Side-chain swaps in a minibinder against a sensory rhodopsin transducer

An arginine on a target loop stands out at this site, hydrogen-bonding to the backbone of the starting binder where a helix runs into a loop. The target is the sensory rhodopsin transducer of Terrabacteria group bacterium ANGP1, and the binder is an 83-residue minibinder. All structures and binding outcomes here are computed, not measured.

Target sequence: MHSEGALTWYIPDAYLPAGGSGPLVGHEAICVLNTSDERAHIEVDFYFEDREPHPGVAFSVGPRRTLHVRTDRPHMLGGFAVPRQVPYAMRVRASVPVVVQYSRMDVTQPNLTLMTCVAYAGR

Starting binder: NRYEVIREFENEYASMYFGIFNASEETAEKFEELMEEVEEIVEDEGLSGDEMRELYEETKEAVIEIVEEDDDAVYFTNPRLKR

A model of the two together, with the target as the first chain:
């Protein structure tokens, strides 16, 4: 048993900001690092404060690859459009151990905001 | 050349999305053939919501097999149940 990543990750505070009016577009990303020799199969479940979850958005990350999935691009979420300006959370499950990071770029104000954090690894 | 192909299927009870990105020509051709088969099933058979869910899972497994041989290819899939 090694400490390279985990099979389940949680992002309990996600928020897709408004797009902004400048040359930079507000967005979020789920970043998945697969250091293994096997393709990682990922499923993401979206949780909301006031509606049922949207489960089962799936994608893959090839062996020894990374993938940055933008939540503002529905085609990267199998056509699921994340509502802007609505609080939500994600559970990310993987078929092999991976590492998951979340980032958000908010361009609604002149002094732009960028945050990034490693997701919470489950056991 | 690397290819992107997206297909969506829908009936009264559900919709489903299958996409591959950064795929080789061979991978994309196999994917297209699979998508044609799925389209015929969805259009011709009058599937229930449960049958759409089963078709989604079977199709996803087939997509996984198709991309397995193409390390750079990525799939994106999603089912949606209608109310």
């Amino acid at each position: 048993m090694h400490s390279e990543g985990a099979l389940t990750w949680y992002i309990p505070d996600a928020y897709l900001p408004a797009g902004g009016s400048g040359p930079l577009v507000g967005h979020e990303a789920i970043c998945v690092l697969n250091t293994s020799d096997e393709r990682a199969h990922i499923e993401v479940d979206f949780y909301f404060e006031d509606r049922e979850p949207h489960p089962g958005v799936a994608f893959s990350v090839g062996p020894r690859r990374t993938l940055h999935v933008r939540t503002d691009r529905p085609h990267m979420l199998g056509g699921f459009a994340v509502p802007r300006q609505v609080p939500y959370a994600m559970r990310v499950r993987a078929s092999v151990p991976v590492v998951v990071q979340y980032s958000r770029m908010d361009v609604t104000q002149p002094n732009l905001t960028l945050m990034t954090c490693v997701a919470y690894a489950g056991r | 050349n690397r290819y992107e192909v997206i297909r969506e299927f829908e009936n009264e009870y559900a919709s489903m999305y299958f996409g591959i990105f950064n795929a080789s020509e061979e991978t994309a051709e196999k994917f297209e053939e699979l998508m044609e088969e799925v389209e015929e099933i969805v259009e011709d058979e009058g599937l229930s919501g449960d049958e759409m869910r089963e078709l989604y899972e079977e199709t996803k497994e087939a997509v996984i097999e198709i991309v397995e041989e193409d390390d750079d290819a990525v799939y994106f899939t999603n089912p949606r149940l209608k109310r």

The binder's third strand pairs with the target strand that carries A58, F59 and S60. Its second helix meets target R39, H41 and E43, and its second strand faces target H75. Every swap is made in the parent, meaning the best binder so far.

1. Per the model, binding after K60→N, Y75→Q and R80→P moves sharply downward relative to the parent. In the parent, helix residue K60 forms a salt bridge with target E43. On the third strand, Y75 hydrogen-bonds to target H41 and lies across A58 to S60, while R80 rests on target H54. The design has no reliable pose, so the loss cannot be assigned to one swap.

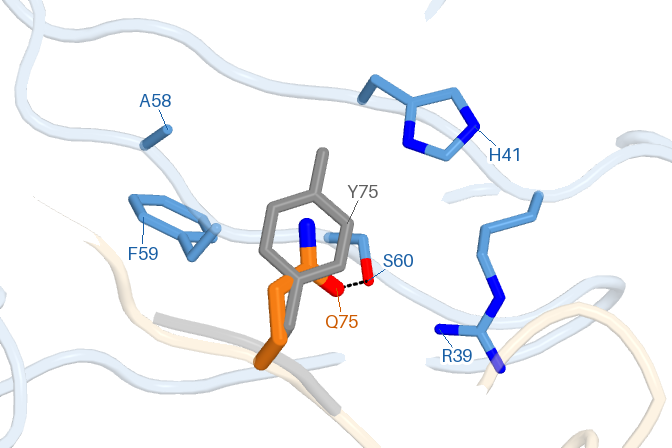
Binder Y75→Q, old side chain gray and new orange, with target R39, H41, A58, F59 and S60 in blue. Throughout, dashed lines are the polar contacts of just the one model drawn; a bond that most other predictions lack is treated as absent in the text.

2. If D72→M and F76→M go ahead, the parent is predicted to remain by far the better binder. Loop residue D72 gives up its salt bridge to target R65. Third-strand F76 contacts target F59, L67 and M76, and its replacement no longer reaches L67. Packing against target R39 and P63 also lapses, which suggests that the binder's loop shifts.

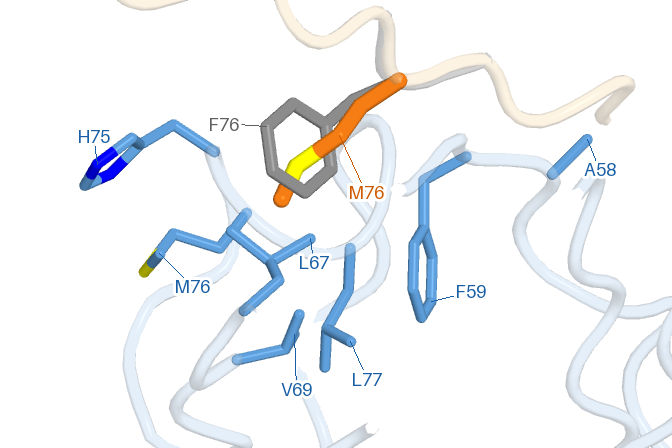
Binder F76→M among target F59, L67, V69 and M76.

3. F21→M with V74→N is expected to weaken binding greatly. The parent sets second-strand F21 against target H75 and third-strand V74 against target L67. No dependable complex emerges for the design. A polar asparagine may suit that strand position poorly, though neither swap is tested alone.

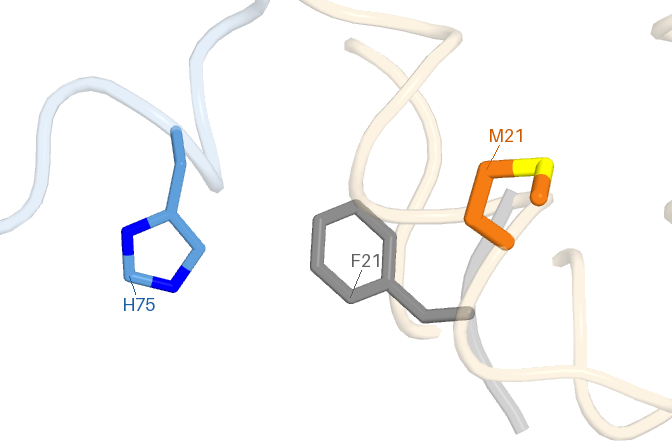
Binder F21→M, overlaid on the parent's pose, beside target H75.

4. The swap is D72→L, and the modelled hold on the target is much looser. Leucine is close to aspartate in size but cannot pair with the charge of target R65, and the binder's placement becomes uncertain. This single change suggests that a hydrophobic side chain is a poor fit for this loop position.

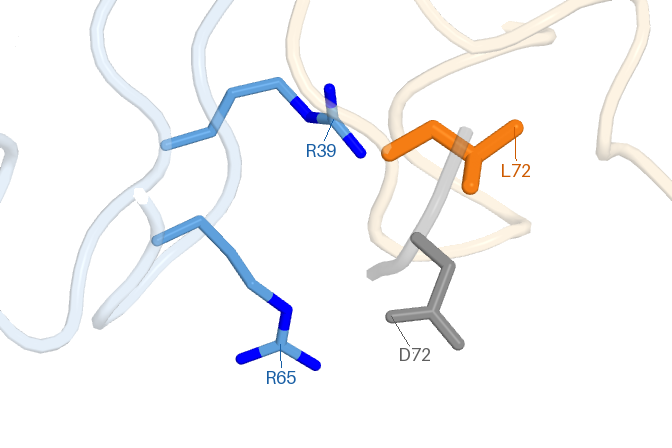
Binder D72→L, overlaid on the parent's pose, with target R39 and R65.

5. K60→S and D72→S, within the binding region, disfavor predicted binding. Both salt bridges go: the helix serine makes no lasting contact in place of the one with target E43, and the loop serine only grazes target R65. New packing of binder Y17 on target H75 and binder V74 on target S60 evidently does not compensate.

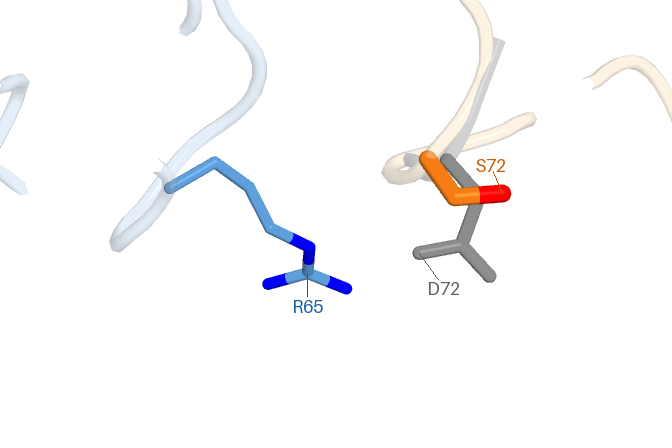
Binder D72→S next to target R65.

6. After I6→L, E68→K and A73→G, computed binding falls far below the parent's. First-strand I6 only brushes target H75, helix residue E68 sits at the fringe of target R39, and the loop backbone at A73 hydrogen-bonds to that arginine. The design finds no trustworthy pose. Lysine may repel R39, and glycine may loosen the loop.

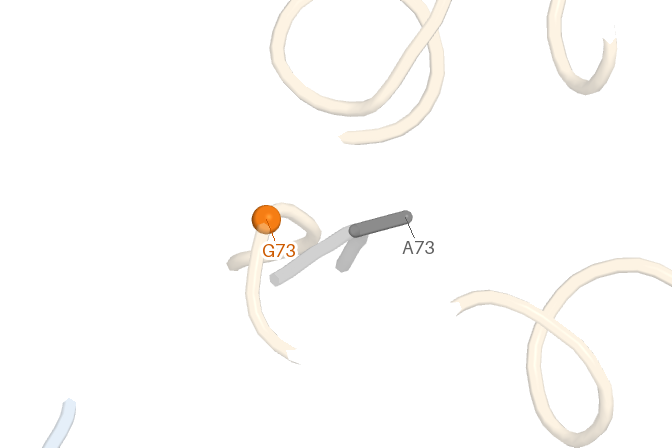
Binder A73→G, overlaid on the parent's pose, with no target residue near enough to draw.

7. With D72→K in place, the parent is predicted to stay the better binder. The salt bridge to target R65 disappears, the lysine finds no stable partner, and binder D71 slips off target P63. Like charges plausibly keep the loop away. The penalty is smaller than with leucine, perhaps because lysine is comfortable in water.

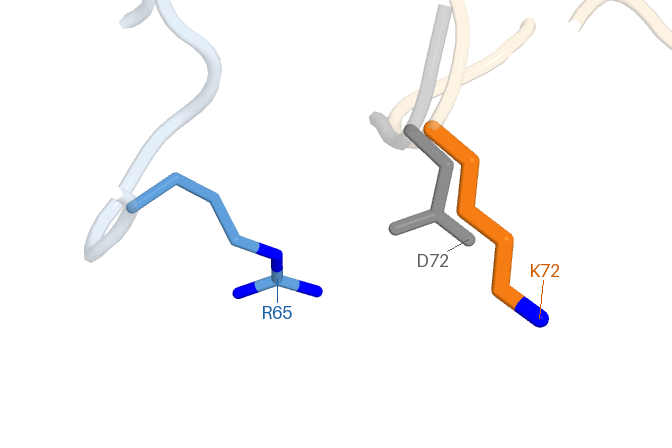
Binder D72→K next to target R65.

8. N78→Q is expected to improve binding. This third-strand residue keeps its hydrogen bonds to target H54 and the backbone of G78, while its packing moves from target V57 to H54. The extra methylene may let the amide reach the same partners more comfortably. This design becomes the parent.

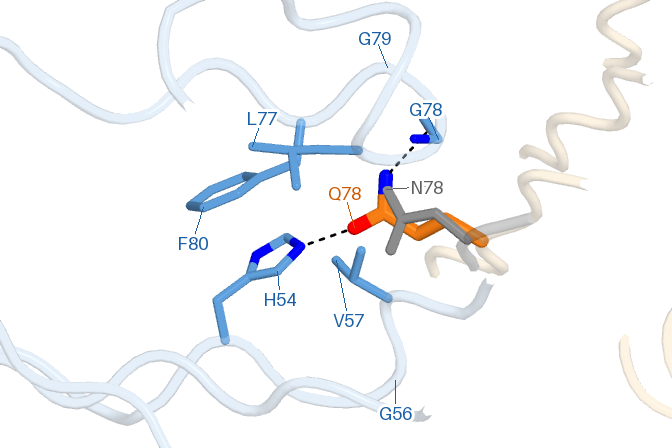
Binder N78→Q among target H54, V57, G78 and F80.

9. The swap is Y17→A, and the predicted grip is far looser. From the second strand, tyrosine hydrogen-bonds to the backbone of target H75 and covers G78 and G79, whereas alanine scarcely reaches G78. Glycines leave their backbone exposed, a surface that a flat ring probably covers much better than a methyl group.

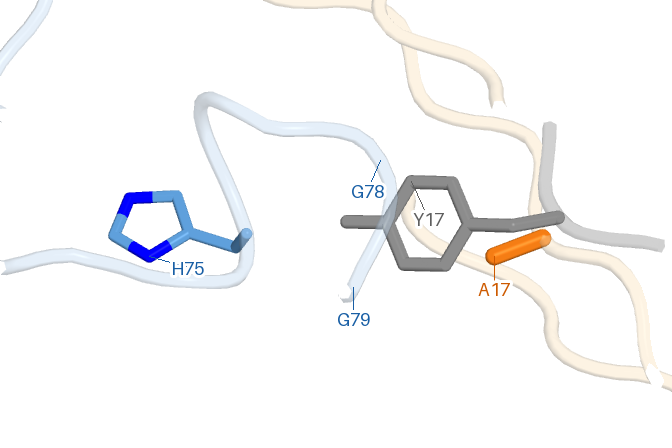
Binder Y17→A facing target H75, G78 and G79.

10. I6→V and Y75→I together strongly disfavor binding in the model. Binder I6 is marginal to target H75, whereas Y75 lies along the target strand and hydrogen-bonds to H41. Isoleucine suits strands but has neither ring nor hydroxyl. That makes it the likelier cause, although the swaps are not separated and no clear pose results.

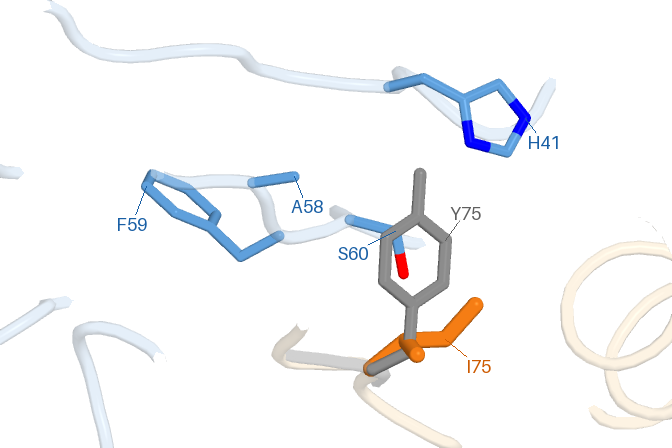
Binder Y75→I with target H41, A58, F59 and S60.

11. Per the model, F21→E with T77→V moves binding upward. Binder position 21 trades packing on target H75 for a hydrogen bond to it. On the third strand, valine keeps threonine's backbone pairing with target A58 and adds nonpolar contact with it. Binder P79 also settles against target G56, while Q78 stops packing on target H54. Either swap could supply the gain, and both carry forward.

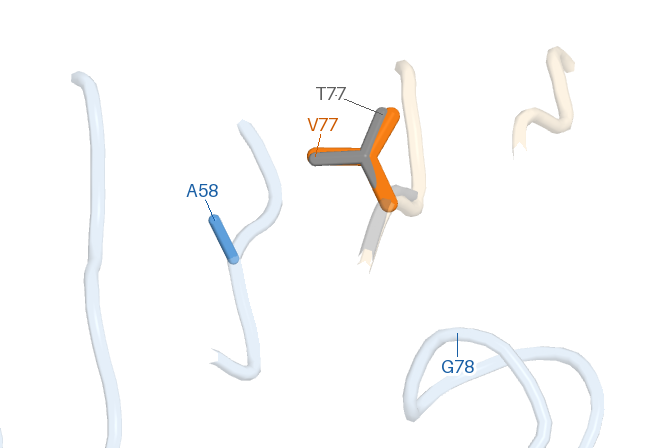
Binder T77→V near target A58 and G78.

12. If D71→T, V74→Q and F76→M go ahead, the parent is expected to bind far better than the result. Loop residue D71 leans on target P63, V74 on target L67, and F76 on target F59, L67 and M76. The design cannot be placed with confidence. Both designs carrying F76→M fare badly, hinting that this hydrophobic patch prefers the ring, but other swaps accompany it each time.

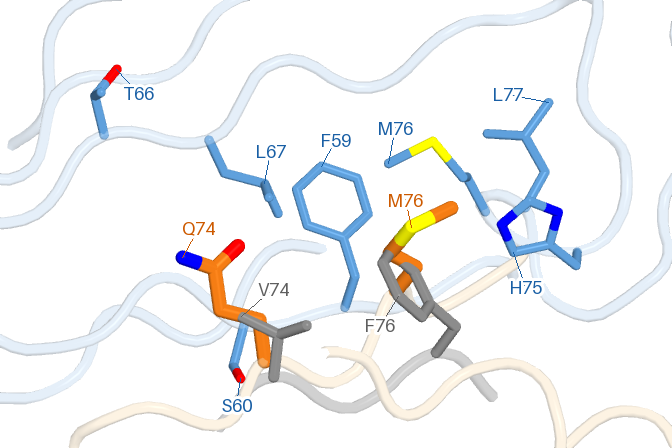
Binder F76→M and V74→Q, overlaid on the parent's pose, with target F59, S60, L67 and M76.

13. Y17→S, V67→W and D70→Q are expected to weaken binding severely. In this parent, Y17 rests on target H75, G78 and G79, while helix residue V67 and loop residue D70 offer their backbones to target R39. No settled pose is found. Serine removes the ring, as alanine did, and tryptophan may crowd the arginine.

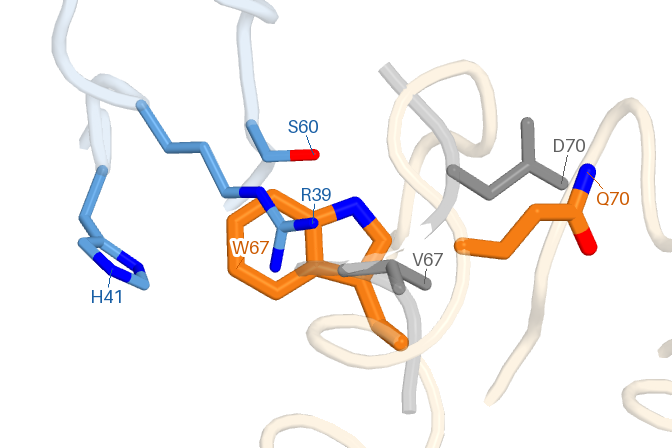
Binder V67→W and D70→Q with target R39, H41 and S60.

14. The swaps are Y17→F, E68→D and P79→F, and the computed hold is tighter. Binder F17 keeps the packing on target H75, G78 and G79, so the hydroxyl seems dispensable. The shorter D68 forms a salt bridge with target R39, which glutamate hardly touched, while third-strand F79 has less contact with target G56 than proline had. Binder I6, V74 and R80 gain packing on target H75, S60 and H54, respectively. The salt bridge is a plausible but unproven contributor, and all three swaps enter the parent.

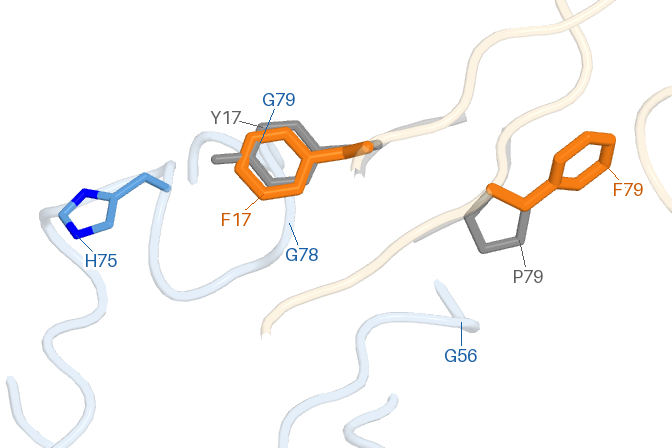
Binder Y17→F and P79→F with target G56, H75, G78 and G79.

15. D71→Y, in the binder's loop, disfavors modelled binding. Aspartate simply rests on target P63. Tyrosine keeps that contact, hydrogen-bonds to the P63 backbone and also lies against target R65. These added contacts do not explain the decline.

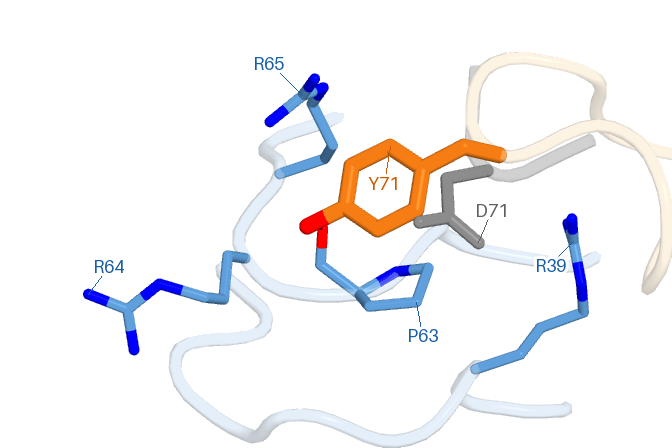
Binder D71→Y beside target R39, P63, R64 and R65.

16. After D71→N, D72→Q and V74→E, predicted binding drops steeply. The parent's residues meet target P63, R65 and S60, respectively, and the design has no convincing pose. Neutralizing D72 removes the charge partner of target R65, and glutamate brings a charge near hydrophobic target L67. Either could contribute.

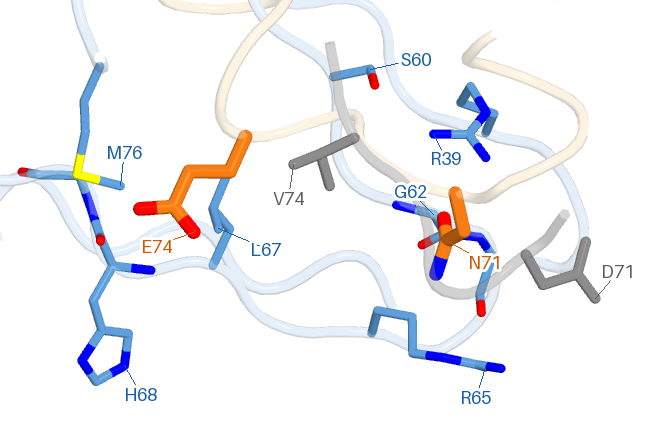
Binder V74→E and D71→N, overlaid on the parent's pose, with target S60, P63, R65 and L67.

The best overall is design 14, which carries Y17→F, F21→E, E68→D, T77→V, N78→Q and P79→F. It is predicted to bind far better than the starting binder, and its interface is modelled with confidence.

Final binder: NRYEVIREFENEYASMFFGIENASEETAEKFEELMEEVEEIVEDEGLSGDEMRELYEETKEAVIEIVDEDDDAVYFVQFRLKR

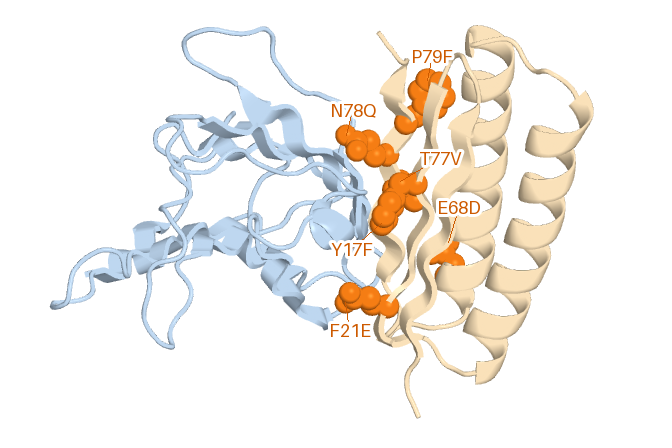
The final complex, with the target pale blue, the binder pale orange and side chains that differ from the start as orange spheres.

Against this target, the predictions favor a binder strand paired with target A58 to S60. That strand carries valines at 74 and 77, tyrosine at 75 to reach target H41, phenylalanine at 76 for the hydrophobic patch, and glutamine at 78 to link target H54 and G78. They also favor an aromatic ring at binder 17 over the target's glycines, and aspartate at binder 72 opposite target R65. Binder E21, K60 and D68 complement target H75, E43 and R39, though their support comes only from combined swaps.

The clearest things to avoid are removing the ring at binder 17, putting a hydrophobic or positive residue at 72, and placing tyrosine at 71. With less certainty, the predictions also disfavor polar residues at 74 and nonaromatic ones at 75 and 76.